# Editing a nanobody against a bacterial DUF433 domain-containing protein

Target sequence: MKARFPVPGLERITFDPEVMGGRACIRDTRVTVSLILNLLANGMQVHEILEAYPYLEPEDIHQALKYAAWLSEEWVVPLSPETP

Starting nanobody: QVQLVESGGGSVQAGGSLRLSCAASGSTSRILVMGWFRQAPGKEREGVAALNKRDGSTYYADSVKGRFTVSLDNAKNTVYLQMNSLKPEDTALYYCAALASIYDSGGGPDAELYWGQGTQVTVSA

Computed backbone of the complex, before any changes:
């Protein structure tokens, strides 16, 4: 069963147990968020990724980055607007 | 793996309140986000509310802001959804969900989503 990521604005990030073992993918493709991040980290430019994967769109890469940034947030001990 | 068990669903009249609970068990140290989806008959599943376990930040659908509150008991790995001022439009099957890292350290670019069985909420006019 495909599910969208529950945070608004990341509708292109999907999870389906039958696709890539349920890992985060772009829309209905088999392109994982992890693949996009690895391509960028190894120096590939966005336009080069889109040429290599022509079914991807610029917004797919943007949302993959937003998802990864959100997912990788560290637990922060704030100076503490949420502490009583 | 992560298992999720919802409870607290039921029938109430419009204007009433319900509190849903979802207890997580298993590999709970990997859980990054807990939240709630709902699906009404003939509609697509929609996100309702979510809570980031790391920083306590919350997300709400516009249709429930001000009426619903998500909260977490870290000691019990249990997320709650307090639903106030309920409307017939809130009638749906409510699913608990947890987004968990595939890495034991609780971070990284990959995660998987776990779902509960759902609990029915029915709001009569």
């Amino acid at each position: 069963m495909k599910a969208r990521f529950p945070v608004p604005g990341l509708e292109r990030i999907t999870f389906d147990p039958e696709v890539m073992g349920g890992r985060a993918c772009i829309r209905d493709t088999r392109v994982t968020v992890s693949l996009i991040l690895n391509l960028l980290a190894n120096g590939m430019q966005v336009h080069e990724i889109l040429e290599a994967y022509p079914y991807l769109e610029p917004e797919d890469i943007h949302q993959a980055l937003k998802y990864a940034a959100w997912l990788s947030e560290e637990w922060v001990v704030p100076l503490s607007p949420e502490t009583p | 793996q992560v298992q999720l068990v919802e409870s607290g669903g039921g029938s109430v009249q419009a204007g009433g309140s319900l509190r849903l609970s979802c207890a997580a068990s298993g590999s709970t140290s990997r859980i990054l986000v807990m939240g709630w989806f709902r699906q009404a008959p003939g509609k697509e599943r929609e996100g309702v509310a979510a809570l980031n376990k790391r920083d306590g930040s919350t997300y709400y659908a516009d249709s429930v802001k001000g009426r619903f509150t998500v909260s977490l008991d870290n000691a019990k790995n249990t997320v709650y959804l307090q639903m106030n001022s309920l409307k017939p439009e809130d009638t749906a099957l409510y699913y608990c969900a947890a987004l968990a890292s595939i890495y034991d350290s609780g971070g990284g670019p990959d995660a998987e989503l776990y779902w509960g069985q759902g609990t029915q909420v029915t709001v009569s006019a």

The site spans the target's N-terminal loop, strand residue F15, the loop around R23 and helices bearing S34 and W70. Every structure here is modelled, and every binding outcome is a prediction from the modelled interface rather than a measurement.

Numbering is sequential along each chain, and residues belong to the nanobody unless marked as the target's. Each candidate is built from and compared with the working design, the best so far, and its edits carry forward only where stated.

## L32->Y and A111->V

Q: What happens when these CDR1 and CDR3 side chains grow?

A: The candidate underperforms in silico. Originally A111 rests against target L71, which L32 only grazes. The edited nanobody has no reliable pose. Crowding is possible, but neither edit can be singled out.

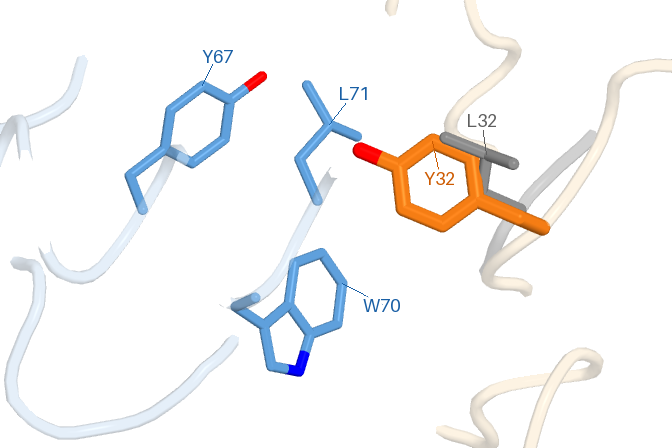
L32->Y is overlaid on the earlier pose near target Y67, W70 and L71, with the old side chain gray, the new orange and the target blue. Dashes in these pictures mark polar contacts in a single prediction; the text counts only contacts that most of the models share.

## A50->I and D55->S

Q: How does CDR2 fare with more hydrophobic bulk and one less charge?

A: A much stronger binder is expected, and both edits are kept. Neither original residue makes steady contact. Now I50 nestles against target F5, P6, V7 and W70, while S55 brushes target E74. The pose shifts, bringing F37 against target R4 and N52 against target W70. Burying nonpolar surface plausibly helps, though the edits are not tested separately.

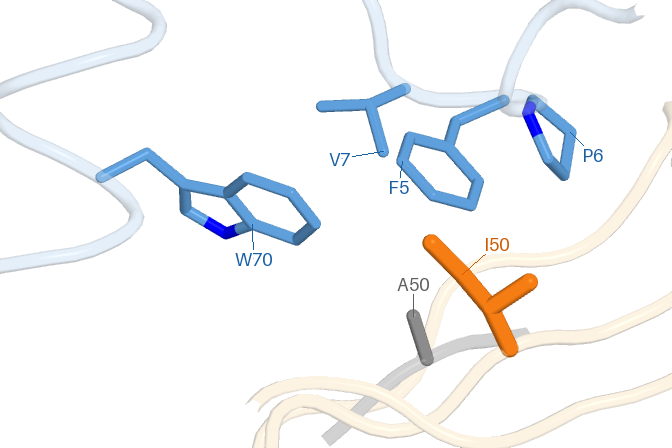
A50->I is shown with target F5, P6, V7 and W70.

## G106->S and D110->Y

Q: What do a serine and an aromatic ring do in CDR3?

A: This pair underperforms badly in silico. G106 has no steady contact, but D110 forms a salt bridge with target R23 and a hydrogen bond with target S34. With both replaced, no dependable pose emerges, possibly because those polar links are lost.

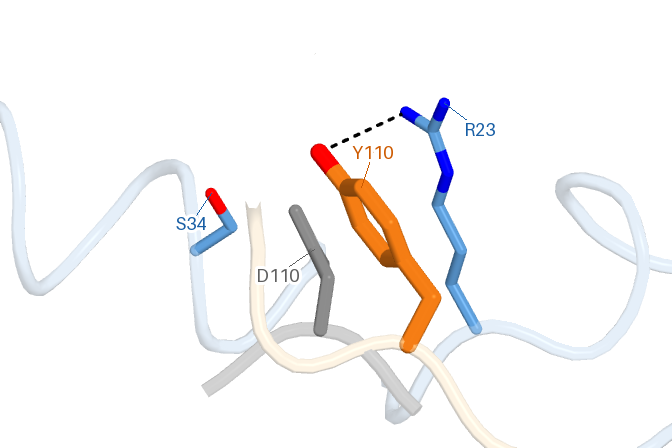
D110->Y is shown with target R23 and S34.

## S55->N and G108->Y

Q: What comes of an amide in CDR2 and a tyrosine in CDR3?

A: The expected result is a weaker binder. S55 only grazes target E74, whereas N55 hydrogen bonds to target E73. Unlike glycine, Y108 rests against target L37. However, P109 leaves that leucine and D110 loses its bond to target S34, so the new contacts may displace better ones.

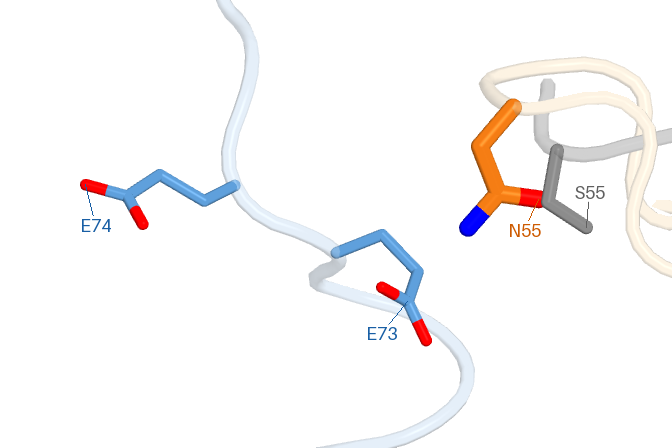
S55->N appears beside target E73 and E74.

## D110->Y

Q: What does this CDR3 tyrosine do alone?

A: It is expected to give a far weaker binder, again without a reliable pose. The large loss therefore does not require G106->S. The neutral ring probably fits poorly where aspartate meets target R23 and S34.

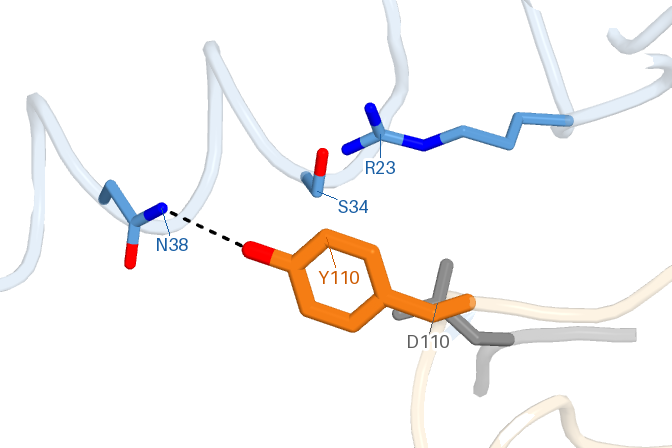
D110->Y is drawn with target R23, S34 and N38.

## L32->A and D110->L

Q: What if CDR1 gives up a leucine and CDR3 takes one on?

A: In silico, the candidate underperforms by a wide margin. In the working design, L32 touches target L71 and D110 engages target R23 and S34; the candidate cannot be placed with confidence. Leucine likely suits those polar partners poorly, though shortening L32 may also contribute.

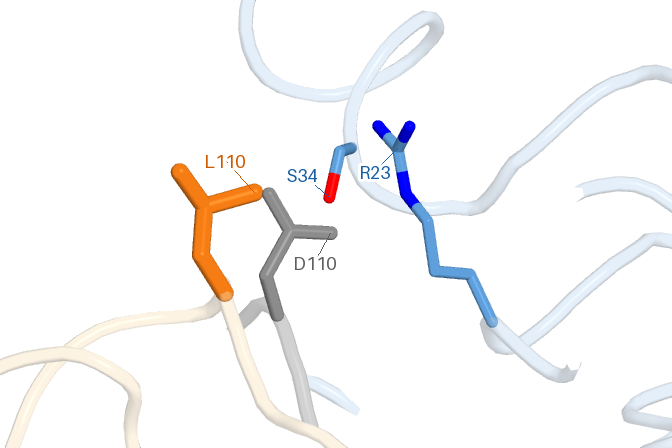
D110->L is shown near target R23 and S34.

## D110->N

Q: How does a neutral side chain of aspartate's size behave here?

A: Predicted binding is about level, and the working design keeps D110. N110 hydrogen bonds to target R23 in place of the salt bridge and the bond to target S34, while P109 gains contact with target V33. Compact, polar character thus seems to matter more here than charge.

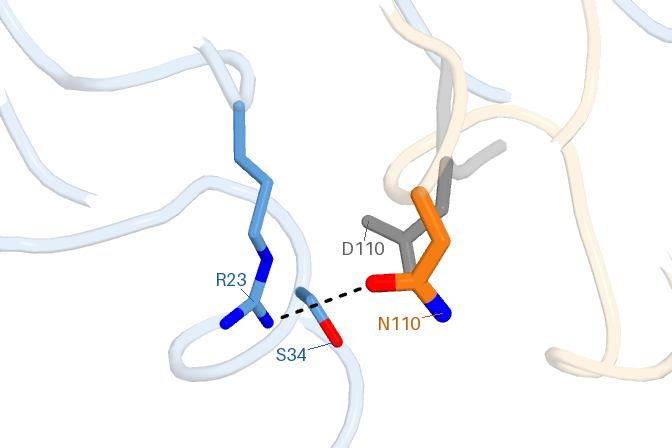
D110->N appears with target R23 and S34.

## N52->K and G106->S

Q: What follows from a lysine in CDR2 and a serine in CDR3?

A: The pair outperforms the working design in silico and is kept. Like N52, K52 lies against target W70 and hydrogen bonds to its backbone. Longer and positively charged, it also forms a salt bridge with target E73 and touches target E74. Position 106 makes no lasting contact before or after, so lysine is the likelier cause, though it is not tested alone.

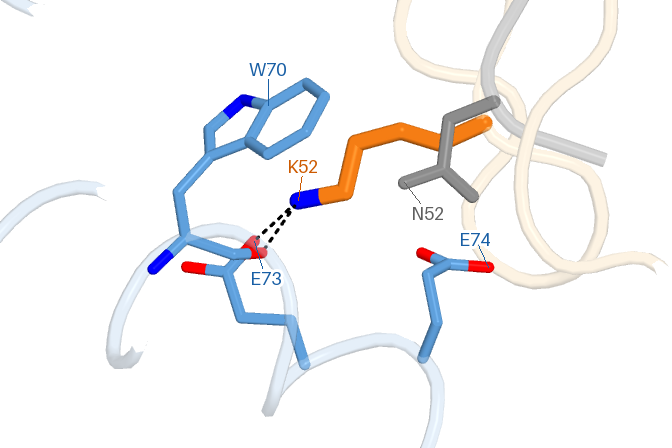
N52->K is shown with target W70, E73 and E74.

## K52->N and E112->S

Q: What if asparagine returns to CDR2 while a CDR3 glutamate becomes serine?

A: A weaker binder is expected. N52 retains the contacts with target W70 but lacks the salt bridge to target E73. E112 only skims target G21 and G22, whereas S112 hydrogen bonds to the backbone of target G21. The lost charge pairing may outweigh that gain.

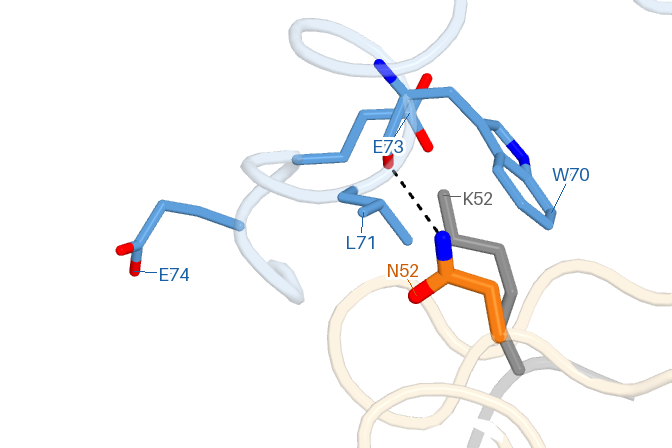
K52->N is drawn beside target W70, L71, E73 and E74.

## K52->Y and S55->N

Q: How does CDR2 respond to a ring and an amide?

A: The candidate underperforms severely in silico and has no trustworthy pose. The edits remove the lysine paired with target E73 and the serine that by now hydrogen bonds to target E74. Tyrosine is uncharged and may crowd target W70, but either edit could contribute.

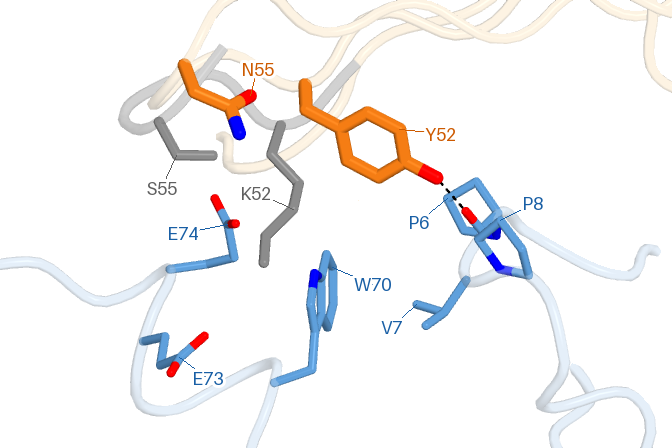
K52->Y and S55->N appear with target P6, V7, P8, W70, E73 and E74.

## G107->L

Q: What happens when this CDR3 glycine becomes leucine?

A: The candidate is expected to be a stronger binder and becomes the working design. G107 has no steady partner, but L107 lies along target S34, L35 and N38, and its backbone hydrogen bonds to target N38. D104 meets target R23 and L113 forms a backbone hydrogen bond with target G22, although D110 loses its salt bridge. Covering the helix probably helps seat the whole loop.

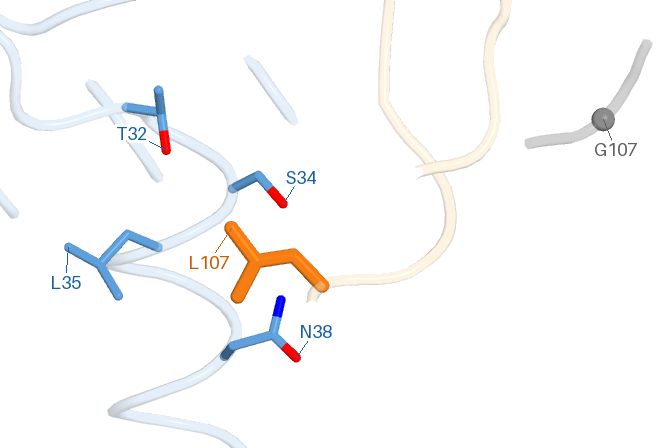
G107->L is shown with target T32, S34, L35 and N38, with the old binder overlaid on the new pose.

## E112->G

Q: What is the effect of removing this CDR3 side chain?

A: The edit underperforms in silico. E112 now rests against target G22, which glycine hardly reaches. L107 also loses its contact with target S34 and its bond to target N38, and D104 leaves target R23. Despite some new contacts, added flexibility may unsettle the loop.

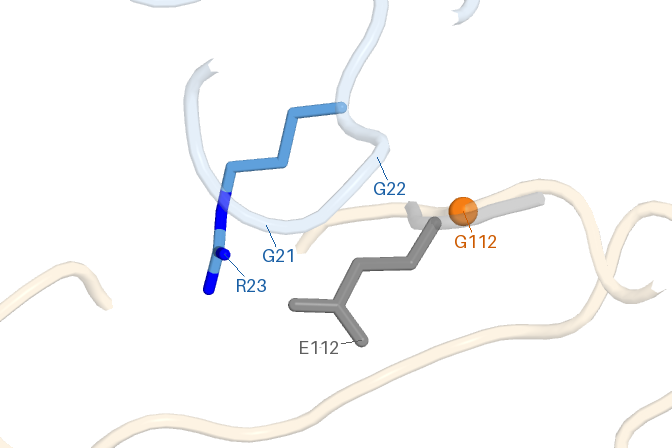
E112->G is drawn with target G21, G22 and R23.

## K52->N and L107->G

Q: What if both positions revert to their starting residues?

A: A far weaker binder is expected. N52 keeps only the bond to the backbone of target W70, and G107 no longer holds the helix around target L35. D110 regains its salt bridge with target R23, apparently too little to offset the losses in both loops.

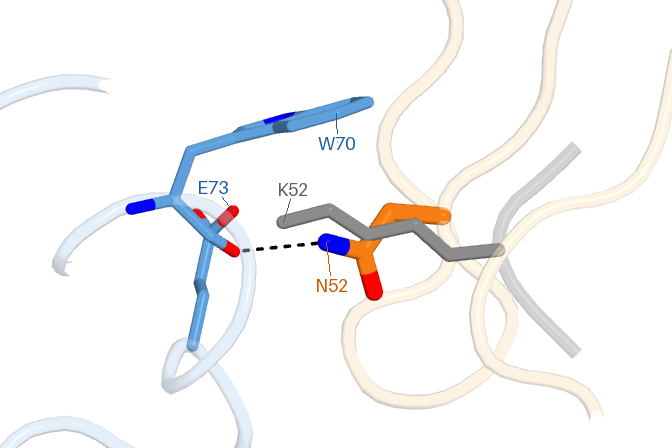
K52->N appears beside target W70 and E73.

## Y59->I

Q: How does a branched aliphatic residue compare with this CDR2 tyrosine?

A: Isoleucine underperforms in silico. It still touches target V7 and W70 but lacks tyrosine's hydrogen bond to the latter. From this candidate alone, either the missing bond or the missing ring could be responsible.

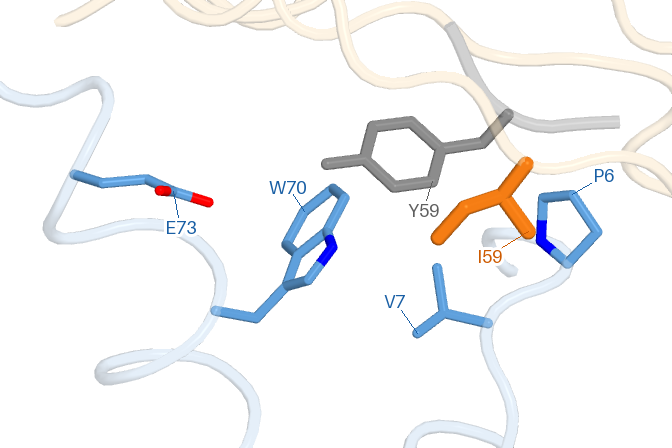
Y59->I is shown with target P6, V7, W70 and E73.

## Y59->F

Q: What if only the hydroxyl goes?

A: The candidate roughly matches the working design in silico, and Y59 stays. F59 keeps the packing against target V7 and W70 without the hydrogen bond. Set beside isoleucine, this suggests that the aromatic ring matters more than the hydroxyl.

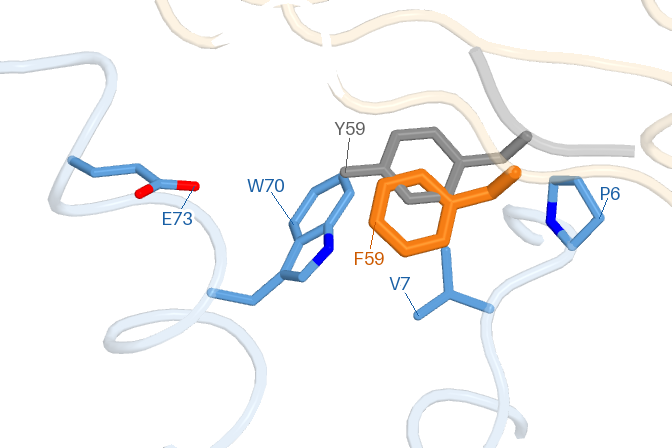
Y59->F is drawn with target P6, V7, W70 and E73.

## S55->W and L107->G

Q: What results from adding bulk to CDR2 while trimming CDR3?

A: This is expected to be a weaker binder. W55 trades serine's hydrogen bond to target E74 for one to the backbone of target E73, and leans on target E74 and P78. G107 gives up the helix contacts, and D104 loses its salt bridge with target R23. Removing leucine plausibly drives the decline, leaving tryptophan's own effect unclear.

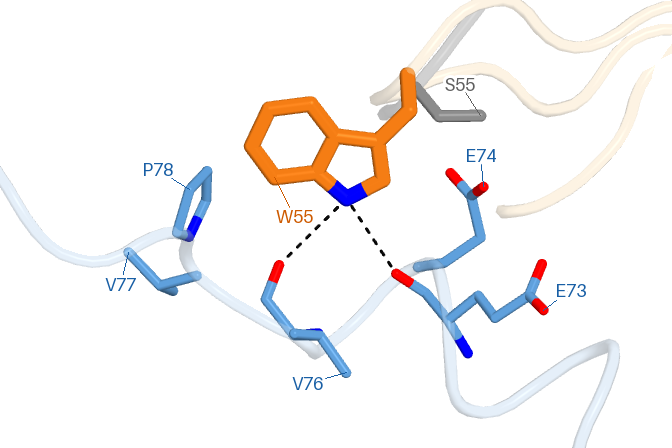
S55->W appears with target E73, E74, V76, V77 and P78.

## S55->T and E112->W

Q: How do threonine in CDR2 and tryptophan in CDR3 fare together?

A: They underperform in silico. T55 preserves hydrogen bonding to target E74 and adds packing. W112 merely brushes target G21, G22 and R23, whereas glutamate rests against target G22, and both I102 and D104 lose target R23. The large ring may displace CDR3, though the edits are not separated.

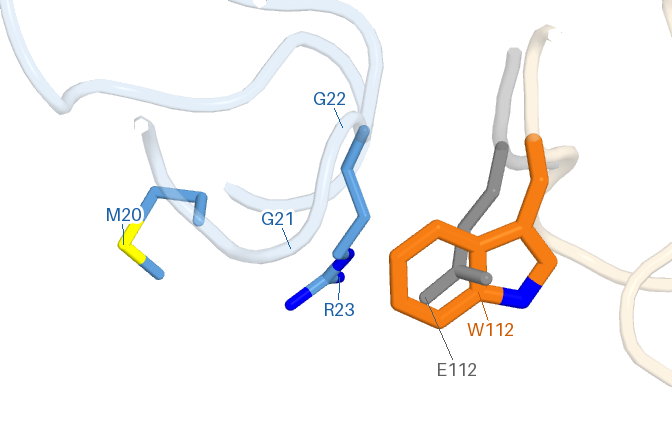
E112->W is shown with target M20, G21, G22 and R23.

## The final design and what this target wants

The best design carries A50->I, N52->K, D55->S, G106->S and G107->L. It far outperforms the start in silico, and its interface is predicted with confidence.

Final nanobody: QVQLVESGGGSVQAGGSLRLSCAASGSTSRILVMGWFRQAPGKEREGVAILKKRSGSTYYADSVKGRFTVSLDNAKNTVYLQMNSLKPEDTALYYCAALASIYDSSLGPDAELYWGQGTQVTVSA

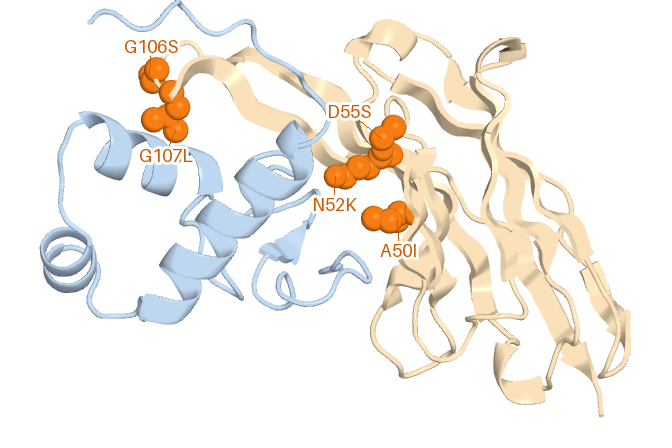
The final complex has the target in pale blue, the binder in pale orange and side chains changed from the start as orange spheres.

The predictions favor hydrophobic cover over target F5, F15 and W70, supplied by V33, I50, L99 and L113, with an aromatic ring at 59. Beside this patch, they favor lysine at 52 facing target E73, with serine at 55 bonding to target E74. In CDR3 they favor leucine at 107 against the helix, a compact polar residue at 110 and glutamate at 112, while D104 pairs with target R23.

They disfavor tyrosine at 110, isoleucine at 59 and glycine at 107 or 112. Leucine at 110, tryptophan at 112 and replacements of L32 or K52 also look best avoided, though that evidence comes only from paired edits.